Binder design against a CpeT-like protein

This site on a CpeT-like protein poses a mixed chemical problem. Its strands expose aliphatic and aromatic side chains, with acidic residues among and beside them, so a binder must cover a greasy surface while accommodating charges that are costly to remove from water.

Target sequence: MSSFEEALCGHYSNKSQAYSDPQKWPLIHIEWTEIKKGKILECRSWYEYEGRDKPYKHFRAKYKRIHDDIIECDTLDLKRNKKGCGFVFVRMDDGTWWGETNGPCIVNDINITALARFNGTDYWSFDNGRRLRSGAFVWGKEEKDGEFHFLKLPK

The starting design is a helical minibinder of 86 residues: MKELERVYEELMKKASDSPRLQAHLRLIYLLIKVKVENGGKSYIDLEELKNRGRQAYDVAKKNGQSQEVKDLVKIFAKIAISVYLQ

Folding the sequences together gives this model.
Amino acid sequence: MSSFEEALCGHYSNKSQAYSDPQKWPLIHIEWTEIKKGKILECRSWYEYEGRDKPYKHFRAKYKRIHDDIIECDTLDLKRNKKGCGFVFVRMDDGTWWGETNGPCIVNDINITALARFNGTDYWSFDNGRRLRSGAFVWGKEEKDGEFHFLKLPK
Amino acid sequence: MKELERVYEELMKKASDSPRLQAHLRLIYLLIKVKVENGGKSYIDLEELKNRGRQAYDVAKKNGQSQEVKDLVKIFAKIAISVYLQ
């Protein structure tokens, strides 16, 4: 079903959130594009002040549908030219997609959690890192701290 | 599979204040359902299923769910593993 690609793909910003609380939320853009139909997506994230050509996150995602409501993807981190963490997405009854890192995502003894959820207009996300053994919080945001909240921009 | 579905439905109702927990539960439920419907073929192995059960429990704990809900998540995970091994 094309609703995953239609719900996900587009250009997003959290401008309203950043303006409402600029000390807490930097102004960020996310862009998802389908570079090979039904097979490969590309994601680019950048701070407003850096511009699209200097993303802080840039990866490609090979994805496959294993159920009408489940998408799995593997990622290639284009900045480091290395395999990234995998993701799994599940569609809920209200049509919202929920994606989270697929299994342990461990880099230098840091366990990374990344979540994205989206419905075709809104895109929410957070990520964080915790020490693998102790679970001690190292960086990022937790769900209780609020999520980044993006809106899909007009074409 | 009937017992898994019954516990799933109860959990989804009791976890209505935690959409993230509901998403983890739905993922586990659908993965098991796919295995059963595809003649035992599975997209995940047993260790991944166990990890997803632990993750659902951790989300329930972080979201301050009742002990009843946390216990049901453990029961749900155990039943899912039992169905997986059939």

All structures and effects on binding described here are computed by a structure prediction model, not measured in a laboratory. Each variant carries one or more swaps in the binder and is compared with the parent sequence, meaning the best design so far.

1. The paired p.Tyr43Phe and p.Arg52Leu substitutions are predicted to be roughly neutral for affinity. Both lie in helix 3. Phe43 rests against target Ile66 as tyrosine does, so that contact needs no hydroxyl. Leu52 gives up arginine's hydrogen bond to target Asn102 and finds no steady partner, while binder Glu48 no longer sits close to the like charge of target Glu72. These changes may offset each other. Neither swap is kept.

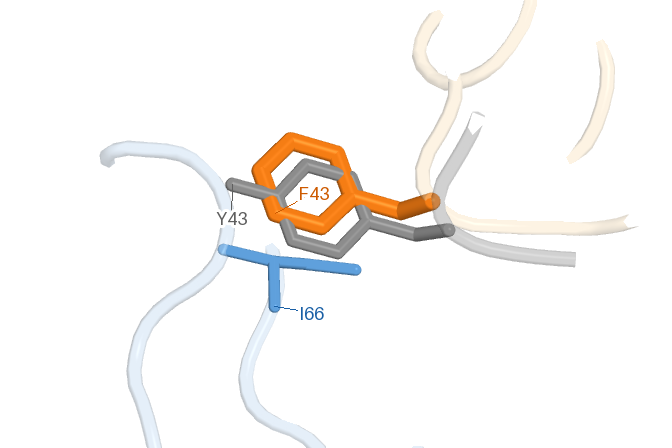
The p.Tyr43Phe swap beside target Ile66, with the old side chain in gray, the new one in orange and the target residue in blue. Here and below, any dashes link polar atoms that lie close in one sampled model; the text follows the consensus of the predictions, so the two can differ.

2. The expectation is that p.Glu48Arg leaves binding about unchanged. Reversing this charge in helix 3 turns a repulsive approach to target Glu72 into a salt bridge. That looks attractive, but the cost of desolvating and ordering the arginine may cancel the gain. The parent sequence stands.

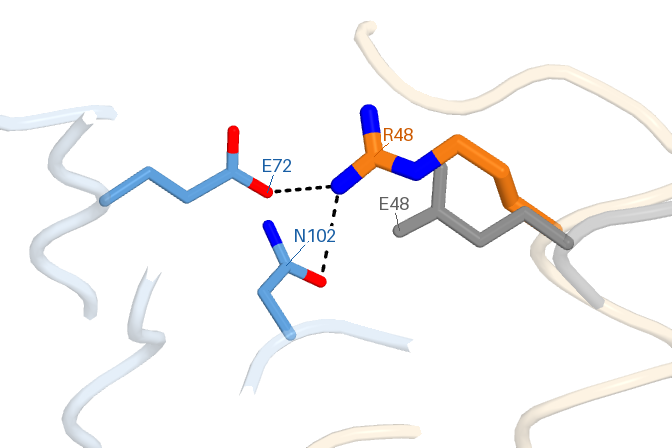
The p.Glu48Arg swap with target Glu72 and Asn102.

3. Under p.Gln22Phe, the predicted affinity moves downward. This helix 2 position only grazes target Met92 with either side chain, so the contacts do not explain the loss. One possibility is that the ring finds too little burial to justify replacing a polar group. Gln22 stays.

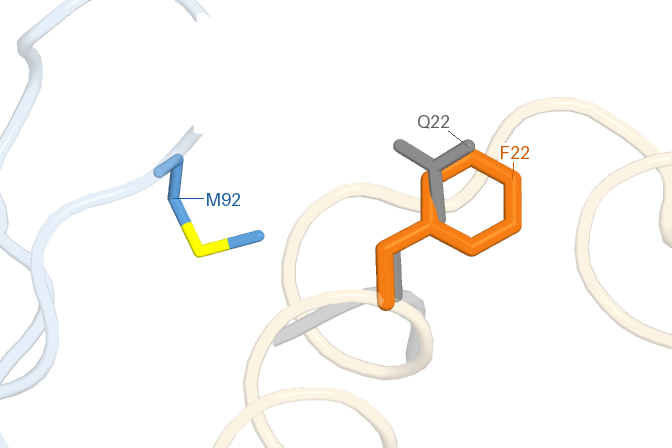
The p.Gln22Phe swap with target Met92.

4. Together, the p.Leu30Ala and p.Glu48Tyr substitutions sharply reduce predicted affinity. In helix 2, Leu30 lies against target His67 and Ile70, whereas the short alanine reaches only Ile70. Tyr48 replaces the repulsion from target Glu72 with a hydrogen bond. Farther away, binder Arg20 loses its contact with target Trp98 and its salt bridge to Glu143, and binder Ala23 parts from target Met92. Removing leucine's bulk plausibly unseats helix 2, although the effects of the two swaps cannot be separated. Both are discarded.

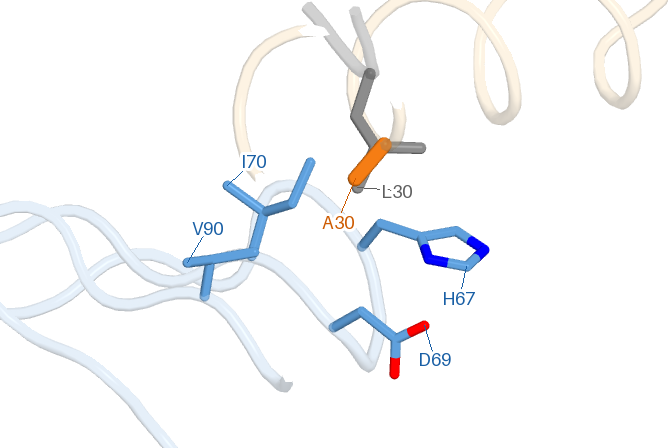
The p.Leu30Ala swap with target His67, Asp69, Ile70 and Val90.

5. The prediction is that p.Arg52Tyr strengthens binding. Arginine's hydrogen bond to target Asn102 gives way to ring packing against target Val88, and binder Lys62 is no longer close to the like charge of target Arg130. Either the nonpolar contact or the eased repulsion may help in this particular sequence. Tyr52 enters the parent sequence.

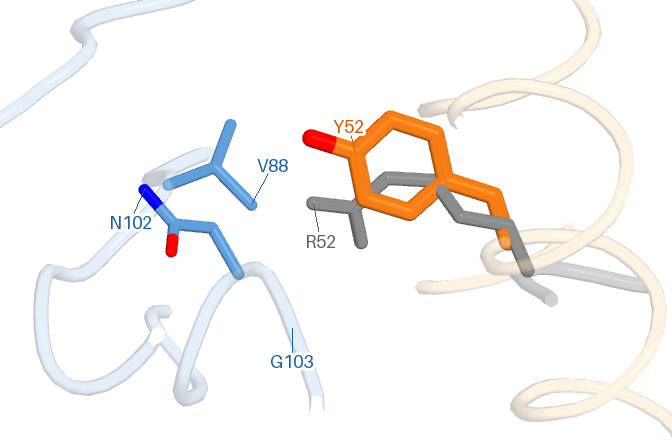
The p.Arg52Tyr swap with target Val88, Asn102 and Gly103.

6. Under p.Glu48Arg, now alongside Tyr52, the modelled affinity hardly moves. A salt bridge again replaces the repulsion from target Glu72, and again brings no clear benefit, which suggests that this charge pair contributes little overall. Glu48 remains.

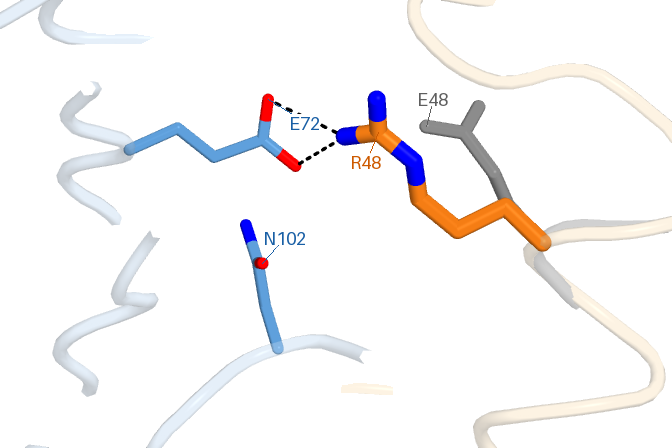
The p.Glu48Arg swap in the Tyr52 binder, with target Glu72 and Asn102.

7. The p.His24Arg and p.Leu27Ile substitutions in helix 2 are together about neutral for computed affinity. Where histidine hydrogen bonds to target Glu100, arginine lies along it, forms a salt bridge with it and bonds to the backbone of target Thr101. Ile27 keeps leucine's contacts with target Ile70 and Val88 and adds Val90. Binder Arg20, Leu31 and Tyr52 also gain contacts with target Glu100, Ile66 and Glu72, respectively. A busier interface is not necessarily a better one, and neither swap is adopted.

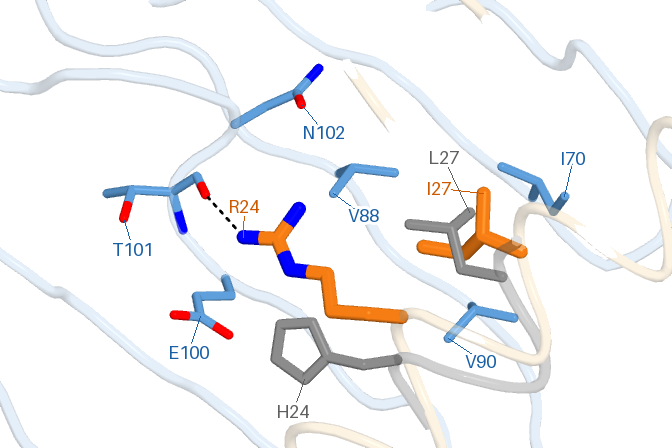
The p.His24Arg and p.Leu27Ile swaps with target Ile70, Val88, Val90, Glu100, Thr101 and Asn102.

8. The p.Asn51Gln swap is expected to leave binding much as it is. Asn51, in helix 3, only brushes the target loop at Asn102 and Gly103. The longer glutamine reaches target Pro104, but this contact probably buries too little surface to matter. The parent sequence is unchanged.

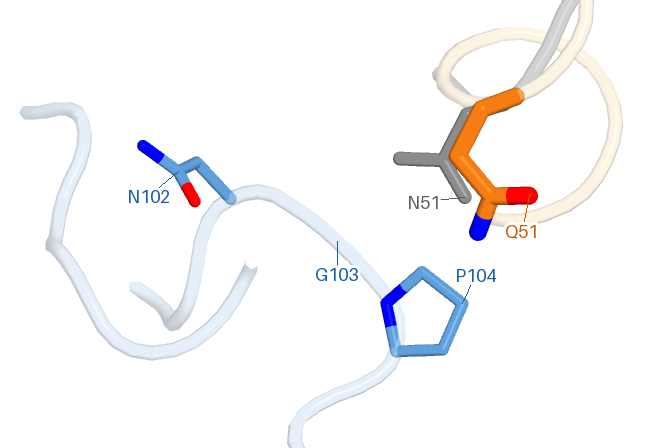
The p.Asn51Gln swap with target Asn102, Gly103 and Pro104.

9. Under p.Asn51His, the predicted affinity stays about level. Histidine engages the same target loop more closely than asparagine, hydrogen bonding to the backbone of Asn102 and leaning on Gly103. The new bond may simply replace one made with water. Asn51 is retained.

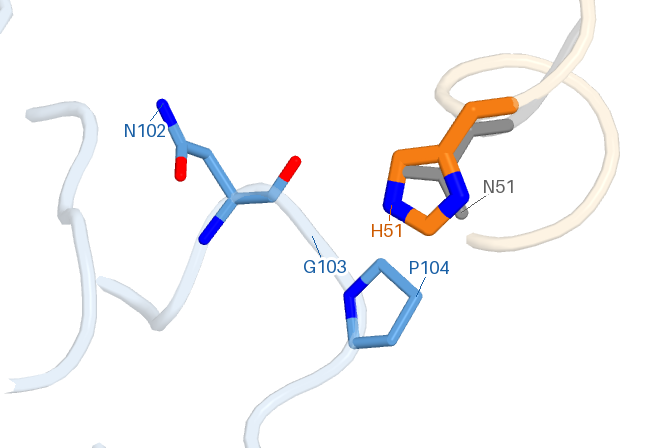
The p.Asn51His swap with target Asn102, Gly103 and Pro104.

10. The p.Tyr43Lys substitution is modelled as essentially neutral for affinity. Lysine takes over the contact with target Ile66, presumably through its methylene groups, and binder Tyr52 gains a hydrogen bond to target Glu72. Position 43 appears not to need a ring. The swap is not carried forward.

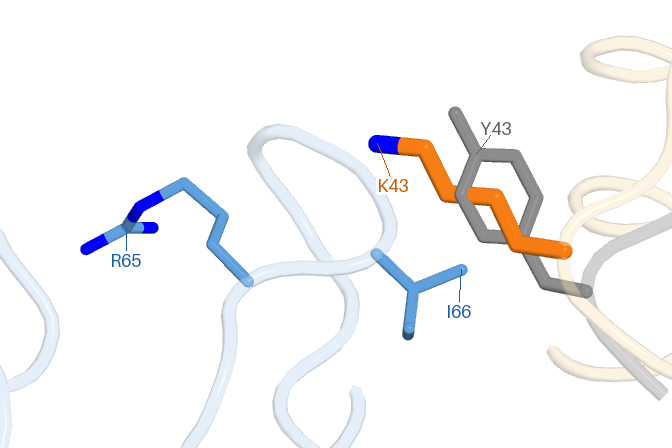
The p.Tyr43Lys swap with target Arg65 and Ile66.

11. Combining p.Pro19Gly and p.Ile44Glu is predicted to strengthen binding. Pro19, in helix 2, sits against target Trp98, which glycine only skims. Position 44, in helix 3, has no steady target contact before or after, and binder Lys62 comes back near the like charge of target Arg130. The contacts do not account for the gain. Glycine might let helix 2 settle differently, or glutamate might suit the binder's surface better, but neither is tested alone. Both join Tyr52 in the parent sequence.

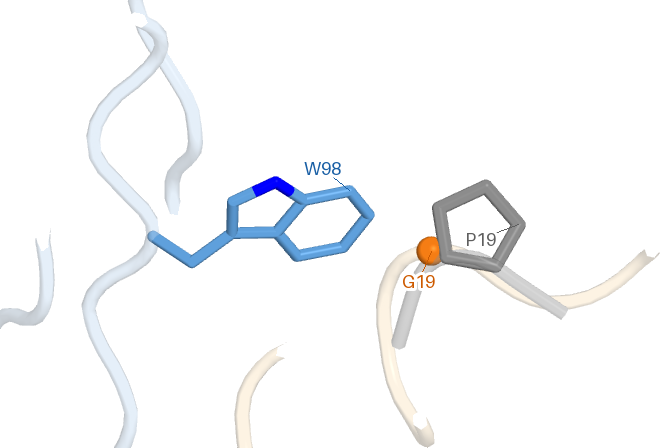
The p.Pro19Gly swap with target Trp98.

12. Under p.Tyr43Lys plus p.Glu48Arg, the computed affinity scarcely shifts. In this background, neither tyrosine nor lysine at position 43 holds a target contact. Arg48 forms a salt bridge with target Glu72 and lies against Ile66, but approaches target Lys64, trading one repulsion for another. Elsewhere, binder Ala23, Arg26 and Asn51 gain contacts and Lys62 moves clear of target Arg130, while binder Leu31 loses target Ile70. The changes seem to balance, and the parent sequence stands.

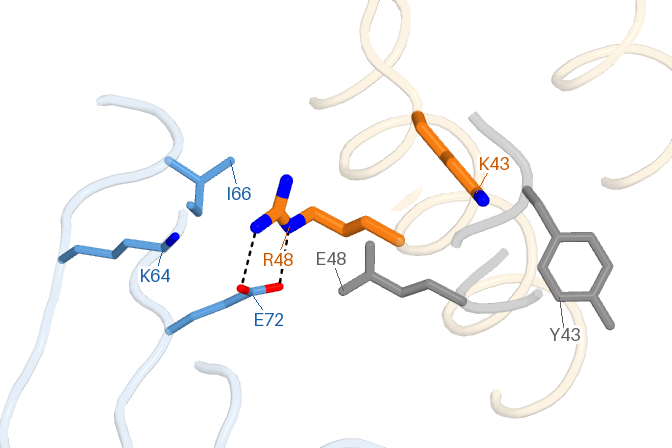
The p.Tyr43Lys and p.Glu48Arg swaps with target Lys64, Ile66 and Glu72.

13. The expectation is that p.Tyr52Lys with p.Gln55Arg leaves binding about the same. In the parent sequence, Tyr52 covers target Val88 and Asn102, and its helix 3 neighbour Gln55 hydrogen bonds to the backbone of target Thr101. Afterward, Lys52 merely grazes target Asn102, and Arg55 brushes that residue and Gly103. The lost contacts therefore appear dispensable here. Neither swap is kept.

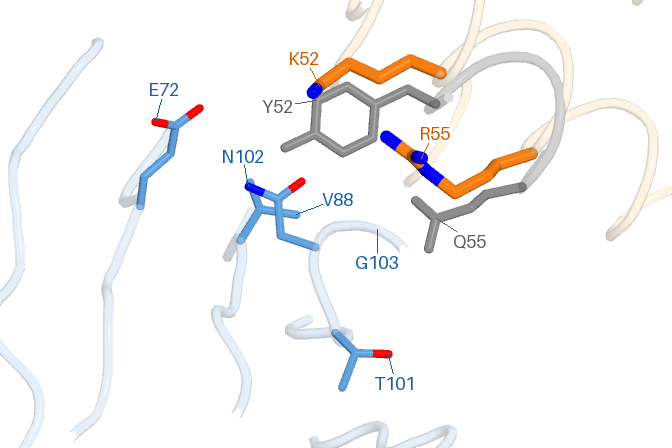
The p.Tyr52Lys and p.Gln55Arg swaps with target Glu72, Val88, Thr101, Asn102 and Gly103.

14. The p.Tyr52Arg substitution is close to neutral for predicted affinity. Restoring the starting residue exchanges packing against target Val88 and Asn102 for a hydrogen bond to Asn102. Tyrosine's advantage in variant 5 thus seems to depend on context, since it is not evident with Gly19 and Glu44 in the binder. Tyr52 stays.

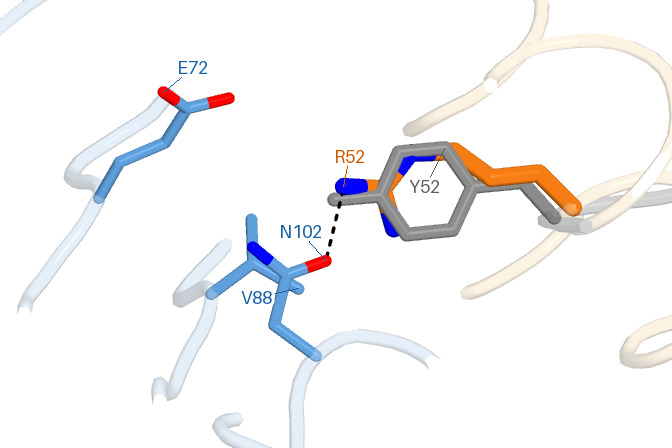
The p.Tyr52Arg swap with target Glu72, Val88 and Asn102.

15. Under p.Arg26Gln, the modelled affinity falls. In helix 2, glutamine preserves arginine's packing against target Val90 and Met92 and its hydrogen bond to the backbone of target Arg91. It loses the salt bridges to target Asp69 and Asp93. Because the other contacts survive, the missing positive charge is the likely cause. Arg26 is retained.

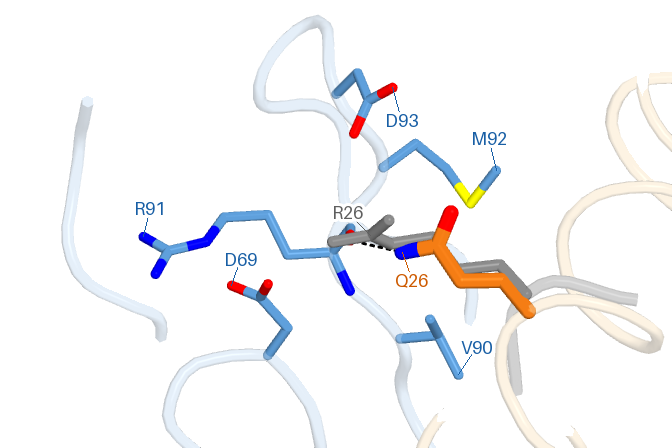
The p.Arg26Gln swap with target Asp69, Val90, Arg91, Met92 and Asp93.

The best design overall is variant 11, which carries p.Pro19Gly, p.Ile44Glu and p.Arg52Tyr. It is predicted to bind better than the starting design, and its interface is modelled with confidence.

Final sequence: MKELERVYEELMKKASDSGRLQAHLRLIYLLIKVKVENGGKSYEDLEELKNYGRQAYDVAKKNGQSQEVKDLVKIFAKIAISVYLQ

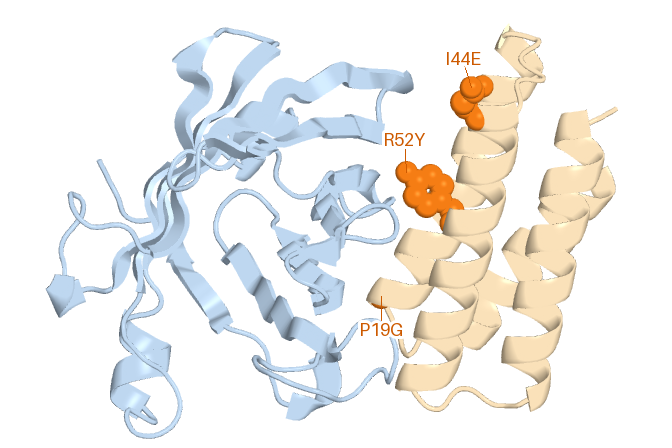
The final complex, with the target in pale blue, the binder in pale orange and the side chains that differ from the start as orange spheres.

The predictions favor a binder whose helix 2 lays nonpolar side chains on the target's strands and offers positive charge to the acids beside them. The clearest case is binder Arg26, paired with target Asp69 and Asp93. Binder Arg20 similarly pairs with target Glu100 and Glu143 while covering Trp98 and Leu115, although no variant tests it. Binder Ala23 fits against target Trp98, and binder Leu27, Leu30, Leu31 and Val34 cover the patch formed by target His67, Ile70 and Val88. Arginine at binder position 24 and isoleucine at 27 are tolerated together.

The predictions also favor binder Gly19 and Glu44 as a pair, and Tyr52 in the starting background. Helix 3 is otherwise permissive, and an added salt bridge or loop contact at position 48 or 51 brings no clear predicted gain. The changes to avoid are removing the charge at position 26, placing phenylalanine at 22 and, above all, combining alanine at 30 with tyrosine at 48.